Mutations in a minibinder against alkylmercury lyase

The target was alkylmercury lyase from Chloroflexota.

Target sequence: MNDTLLWQTRTFVYSHFADTTHPPSVDETAAHFNITTNEASGLYKELHNRHAFFLEPETLTIRMANPFSGIPTDFKVHANGKTYFANCAWDMLGIPAALHCDAVIDAVCTESNETVKLEVKNGNIYALGGVPAAEDGDGSSLLVHFPLPFARWYDDLVFT

Starting binder sequence: MKYLKYIYEFFKEMAEKQGFEDDPEFSRITTELDKMSEKFDKNMSREEVLDYIGLLHQLPDLIN

Modelled complex:
Amino acid sequence: MNDTLLWQTRTFVYSHFADTTHPPSVDETAAHFNITTNEASGLYKELHNRHAFFLEPETLTIRMANPFSGIPTDFKVHANGKTYFANCAWDMLGIPAALHCDAVIDAVCTESNETVKLEVKNGNIYALGGVPAAEDGDGSSLLVHFPLPFARWYDDLVFT
Amino acid sequence: MKYLKYIYEFFKEMAEKQGFEDDPEFSRITTELDKMSEKFDKNMSREEVLDYIGLLHQLPDLIN
Repeated sequence: MNDTLLWQTRTFVYSHFADTTHPPSVDETAAHFNITTNEASGLYKELHNRHAFFLEPETLTIRMANPFSGIPTDFKVHANGKTYFANCAWDMLGIPAALHCDAVIDAVCTESNETVKLEVKNGNIYALGGVPAAEDGDGSSLLVHFPLPFARWYDDLVFT
Repeated sequence: MKYLKYIYEFFKEMAEKQGFEDDPEFSRITTELDKMSEKFDKNMSREEVLDYIGLLHQLPDLIN
């Protein structure tokens, strides 16, 4: 396998995701590099085997290229006038980091099924609403406090 | 950007607590992430950040 072309293909896939919110098809990748569809499919399969992204096995469509999701999820990231889908709570923060931009995030907390609205601004995370801070009688609300450590907030979201 | 570094530290600690600190893949992944973290300041390109995120996801995958 030509590692130069393999790496260039990975770069193209992620750039296409960043620019369009969608992964390129095998055909689009083939056209981009002026290679056959079979060659592009082989590159996709190798990148999948190397954990660069996750392919649907029957269609060879890119389902996941972390931090991006190729399908709708509960983690919506609004940035650069576009809406991206993240694969998980970690990835919803990874998208604005990768794009080097601010973002507004609309997510659903995995544990509570409550909506969460966050802002990423200048590399910091702020709660904008959607999660009732301390208004629930049992204190089950998630809090994102400026300047609270990120890990405490993330632990509350991921581990139940 | 600081929050990605924090995510890395969190996953690294999880893997260590589960006994993976001597695993060759853990060593490979953390060695590379540590090298990238030296550059992770404001100067990382989009591609470098994406590489960091991709490698970062291999830590929880290792545990599972």

All structures and changes in binding described here were predicted by computation, and none was confirmed by measurement.

1. The first design made E47->M in binder helix 3, where the glutamate lay against target T11. For binding, the mutation was predicted to be beneficial, and this became the working design. M47 reached target Y14 as well as T11, and the binder shifted, bringing its L50 against target F68. A flexible nonpolar chain probably suited this patch better than a charge.

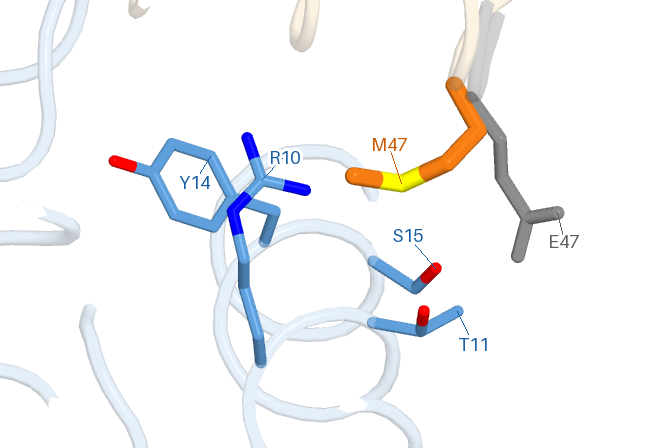
E47->M beside target R10, T11, Y14 and S15, with the old side chain gray, the new one orange and target residues blue. In every panel, a dashed line is a polar contact in that particular model; a bond that most other predictions lack is treated as absent in the text.

2. D51->E and I53->Y changed an aspartate salt-bridged to target R10 and an isoleucine resting on target N66, P67 and G94. The modelled interaction lost much strength against the working design, and both were dropped. No reliable binding arrangement emerged. Tyrosine may have been too bulky so near the target backbone, but its effect was not isolated.

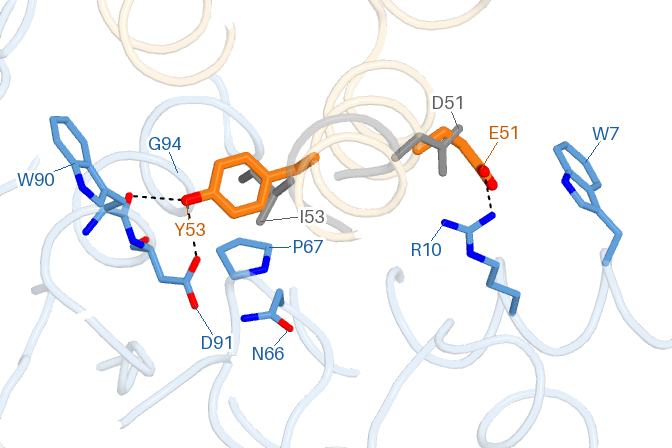
I53->Y and D51->E with target R10, N66, P67 and G94.

3. This design combined M14->F, R46->H and D51->N. Binder M14 had no steady partner, R46 touched target A18 and paired with D19, and D51 paired with target R10. So edited, the binder was expected to bind less strongly and was set aside. Its placement was uncertain, leaving the removal of salt bridges as only a possible cause.

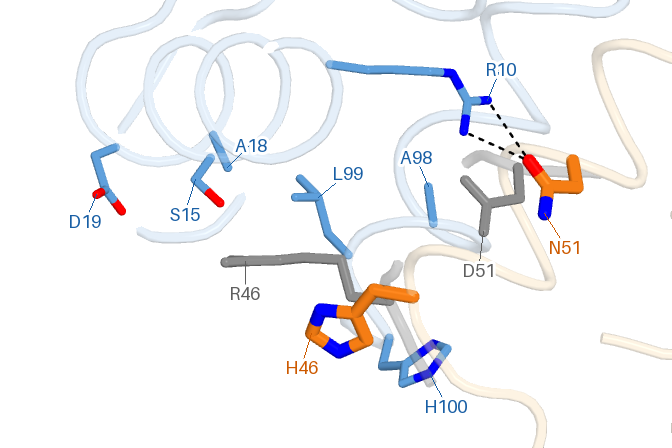
R46->H and D51->N with target R10, A18 and D19.

4. M1->R replaced a methionine lying on target A97, and L56->V shortened a leucine with no consistent contact. The pair sharply decreased predicted affinity and was not kept. The complex could not be modelled with confidence. A charge beside the target alanine, or valine's poorer fit in a helix, might have been responsible.

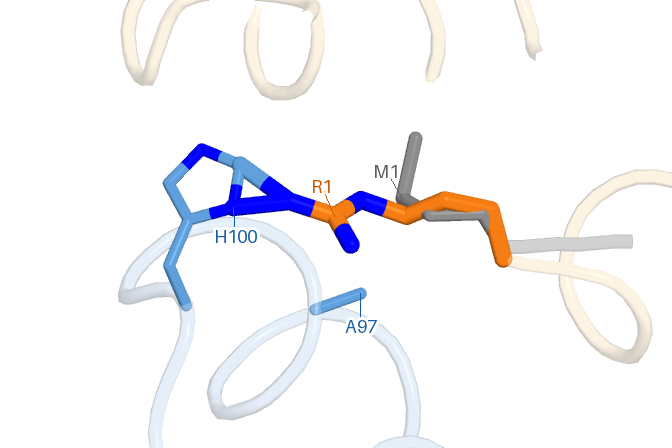
M1->R with target A97 and H100.

5. K2->Y, F10->Y and L50->N came together. Binder K2 and F10 only grazed target D138 and Y154, respectively, whereas L50 sat among target Y14, P67, F68 and A98. Against the working design, the variant lost heavily on computed affinity and was discarded. It had no dependable pose, though a polar amide in that hydrophobic pocket was a plausible cause.

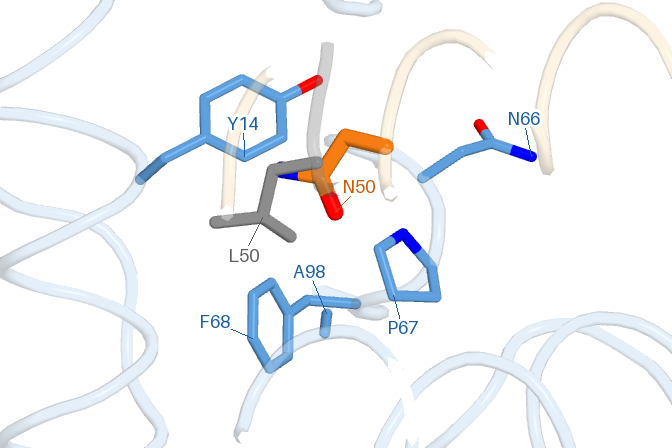
L50->N with target Y14, P67, F68 and A98.

6. D41->E lengthened a binder loop residue with no steady contact, and D51->N neutralized the partner of target R10. Together they gave an improved predicted affinity, and both entered the working design. N51 hydrogen-bonded to R10, E41 brushed target A97 and H100, and binder M1 reached target G123. Neither mutation could be credited alone, but N51 was evidently tolerable, casting suspicion on its companions in design 3.

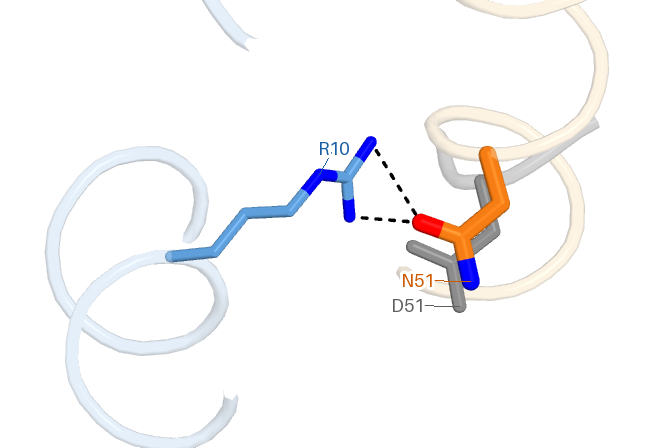
D51->N with target R10.

7. E41->D, K42->D and G54->D introduced aspartates. Binder E41 had skimmed target A97 and H100, K42 had skimmed H100, and G54 had no regular partner. The set was predicted to be detrimental to binding and was dropped. The loop aspartates made no steady contact, D54 just reached target R10 and H51, and binder R46 lost its salt bridge to target D19. The added negative charge may have disturbed the seating of helix 3.

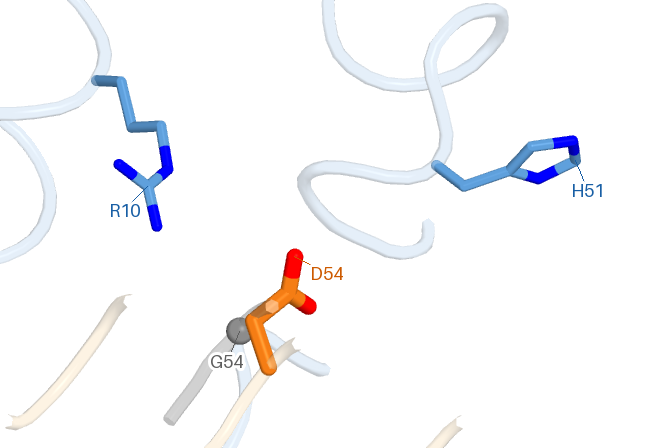
G54->D with target R10 and H51.

8. E41->D and M47->E restored starting residues, replacing the glutamate near target A97 and H100 and the methionine on target T11 and Y14. The computed interaction was far weaker than that of the working design, which stood. D41 lost the light loop contacts, and E47 kept T11 but not Y14. Read with design 1, this suggested that packing against the target tyrosine mattered.

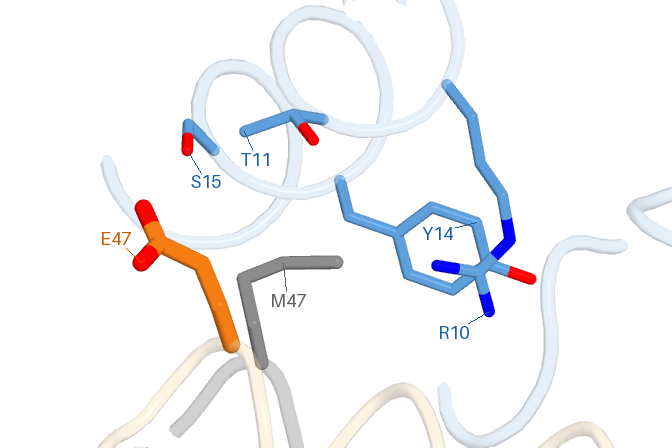
M47->E with target R10, T11, Y14 and S15.

9. M47->Y put an aromatic ring where methionine had met target T11 and Y14. With it, the binder was expected to bind much less strongly, so methionine stayed. No trustworthy pose was found. The rigid ring probably could not fit along the target helix as a flexible chain did.

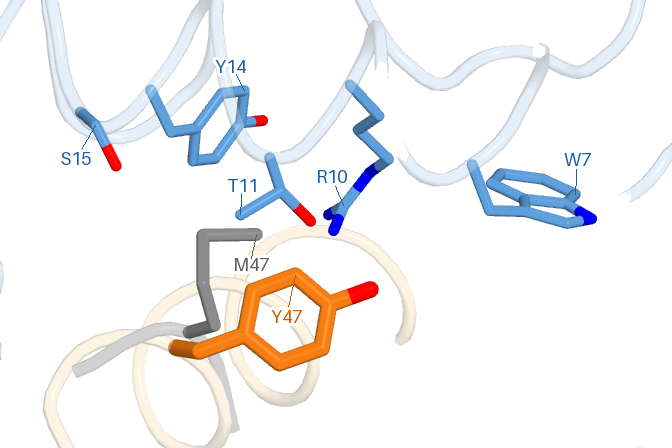
M47->Y with target W7, R10, T11, Y14 and S15.

10. M47->S placed a small polar residue at the same contact with target T11 and Y14. It greatly decreased predicted affinity and was rejected. The binder's position was again unresolved. Serine was presumably too short and polar to cover the patch, which seemed to need reach, flexibility and nonpolar character together.

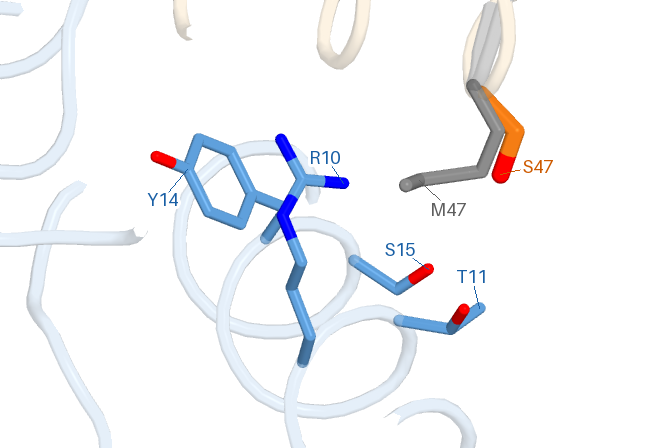
M47->S with target R10, T11, Y14 and S15.

11. This design made K2->V, I7->L and E41->R. Binder K2 had no stable contact, I7 leaned on target W90, and E41 grazed target A97 and H100. The variant lost to the working design on predicted affinity and was not kept. L7 still met W90, as binder Y3 now did, but R41 found no partner and binder V49 left target A97. Weaker packing around A97 may have outweighed the gain.

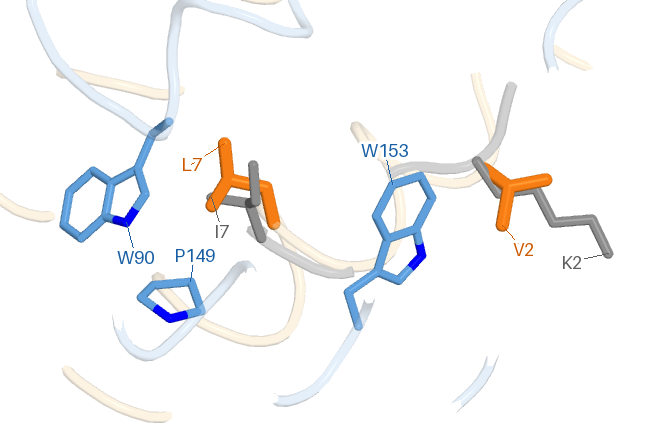
I7->L and K2->V with target W90, P149 and W153.

12. Y6->Q and F10->I removed rings from binder helix 1, where Y6 brushed target P149 and F10 lay on target L148 and P149. Modelled affinity was roughly conserved, and the working design was unchanged. Q6 had no steady contact, I10 met target W90, and binder H57 gained a hydrogen bond to target N66. Either the rings contributed little or the new contacts compensated.

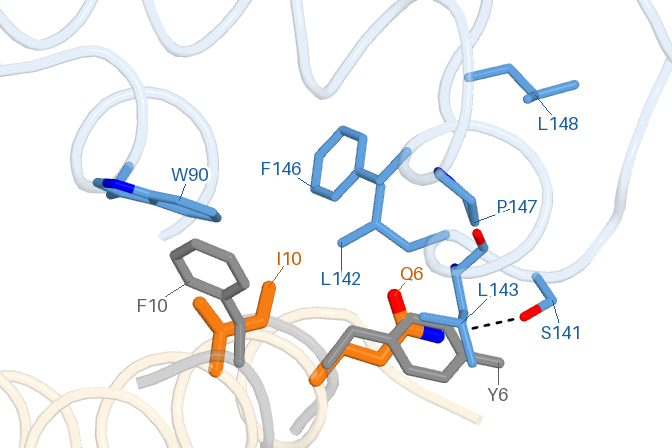
Y6->Q and F10->I with target W90, L143, F146 and L148.

13. L4->M, L50->F and P60->S changed a leucine on target A97, the leucine among target Y14, P67, F68 and A98, and a helix 3 proline with no steady partner. The combination was predicted to be beneficial and became the working design. M4 added target G94, F50 kept the same neighbours, and S60 lightly touched target Y154. Fuller packing, aromatic contact in the pocket and a more regular helix could each have contributed.

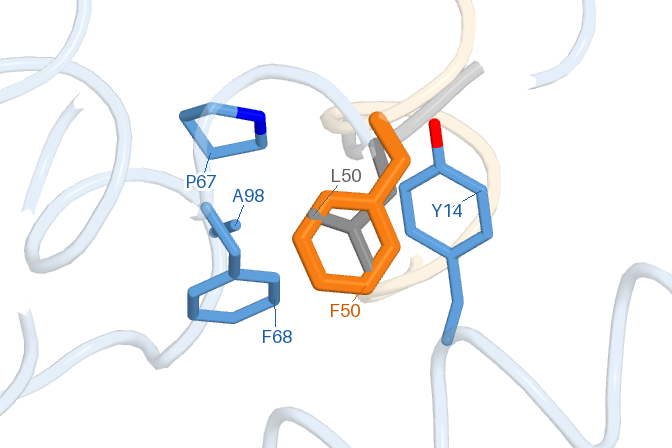
L50->F with target Y14, P67, F68 and A98.

14. K42->D reversed the charge of a binder loop residue that by now had no steady contact. The predicted interaction kept about the strength of the working design, and the mutation was not adopted. D42 also found no partner, which probably explained the indifference.

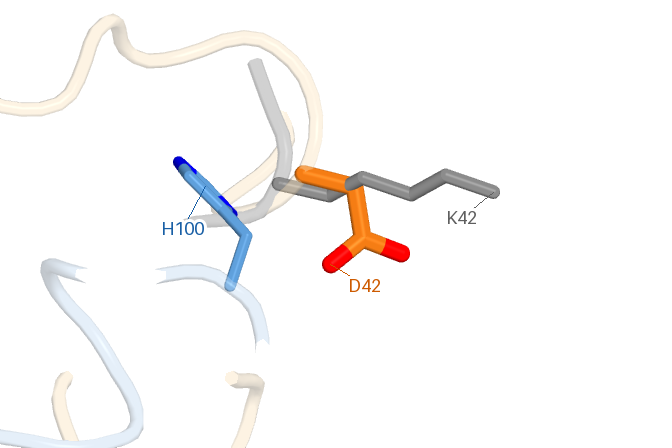
K42->D with target H100.

15. K42->D was next paired with I63->M, near the end of helix 3; neither old residue consistently touched the target. This binder was expected to bind more strongly, and both mutations were carried forward. D42 only grazed target H100, M63 made no steady contact, and binder I7 left target W90. Comparison with design 14 pointed to M63, alone or with D42, but the contacts did not explain the gain.

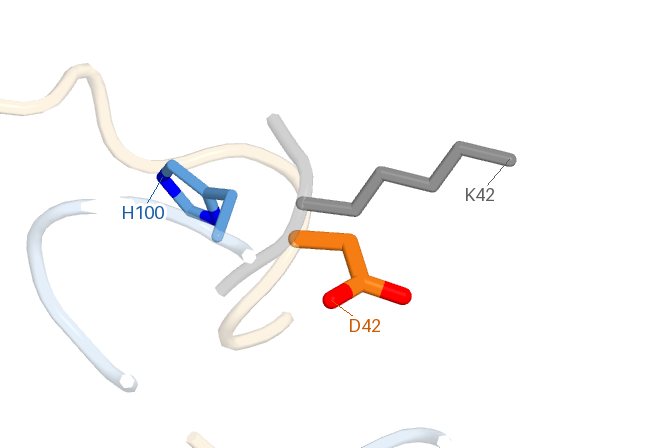
K42->D shown with target H100.

16. M4->L, M47->E and F50->L returned to starting residues. Binder M4 had covered target G94 and A97, M47 target T11 and Y14, and F50 the pocket around target F68. The reversions greatly decreased computed affinity and were discarded. L4 lost G94, L50 lost target P67 and F68, and binder R46 left target A18 and D19. E47 gained a salt bridge to target R10 and a hydrogen bond to T11, which apparently could not offset those losses.

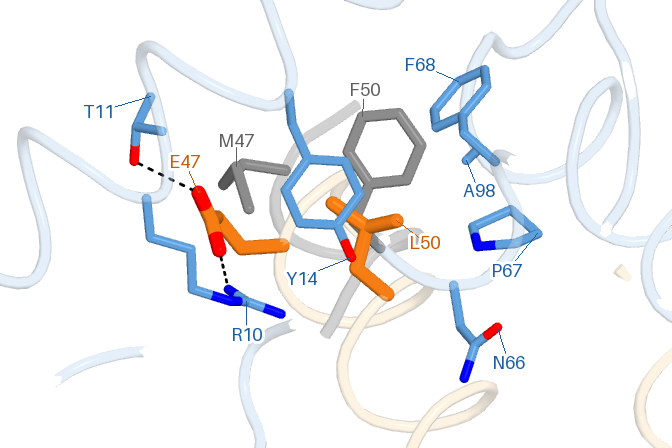
F50->L and M47->E with target R10, T11, Y14, P67, F68 and A98.

17. H57->Y enlarged a histidine that hydrogen-bonded to target N66 and D91 and rested against target W90. The variant lost on predicted affinity, so the working design kept histidine. Y57 had the same partners and binder I7 regained W90, so the contacts offered no explanation. The longer side chain may have made those bonds with poorer geometry.

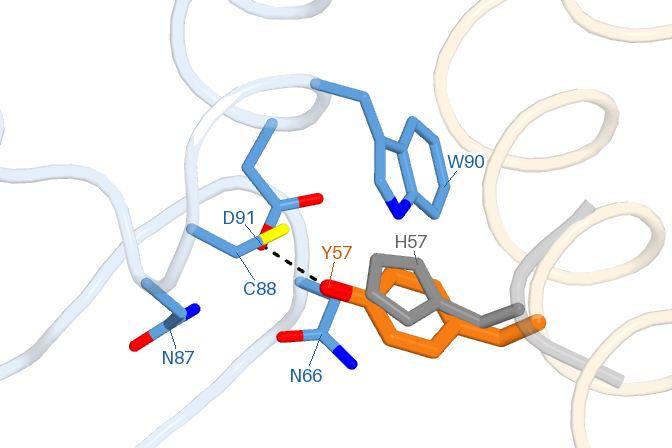
H57->Y with target N66, W90 and D91.

18. R46->M and F50->Y replaced the arginine on target A18 and D19 and the phenylalanine among target Y14, P67, F68 and A98. Predicted affinity was severely compromised, and neither was kept. M46 lay on A98 with no salt bridge, Y50 stayed in the pocket, and binder H57 lost its hydrogen bond to target N66. The lost charge pair, a buried hydroxyl or both could have been responsible.

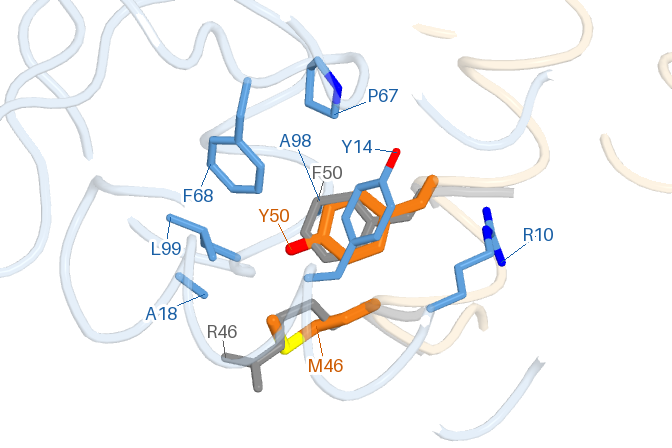
F50->Y and R46->M with target Y14, A18, P67, F68 and A98.

Design 15 was the best overall, with a confidently modelled interface and far stronger predicted binding than the start. It carried L4->M, D41->E, K42->D, E47->M, L50->F, D51->N, P60->S and I63->M.

Final binder sequence: MKYMKYIYEFFKEMAEKQGFEDDPEFSRITTELDKMSEKFEDNMSRMEVFNYIGLLHQLSDLMN

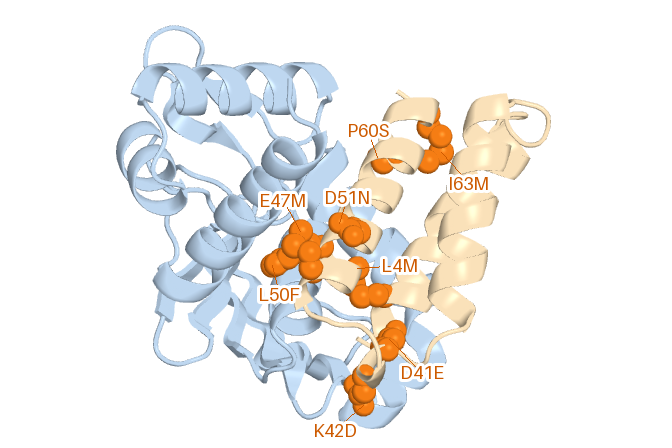
The whole final complex, with the target pale blue, the binder pale orange and side chains that differ from the start as orange spheres.

The predictions favored a nonpolar face on binder helix 3. The clearest preference was for methionine at 47, against target T11 and Y14. Phenylalanine at 50 occupied the pocket of target Y14, P67, F68 and A98, although its benefit was never isolated, and binder V49 and I53 extended that face. Near the binder's N terminus, M1, Y3 and M4 gathered around target A97, with Y3 hydrogen-bonding to the target backbone, while binder F11 lay on target W90. Y3, F11 and V49 were never varied.

Around this core, the favored designs had arginine at 46 for target D19, asparagine at 51 for target R10, and histidine at 57 for target N66 and D91. Binder positions 6, 10 and 42 tolerated some change. The predictions disfavored glutamate, serine or tyrosine at 47 and tyrosine at 57. Less certainly, because other mutations accompanied them, they also disfavored polar groups at 50, a large ring at 53, charges at 1 or 54, and replacing R46.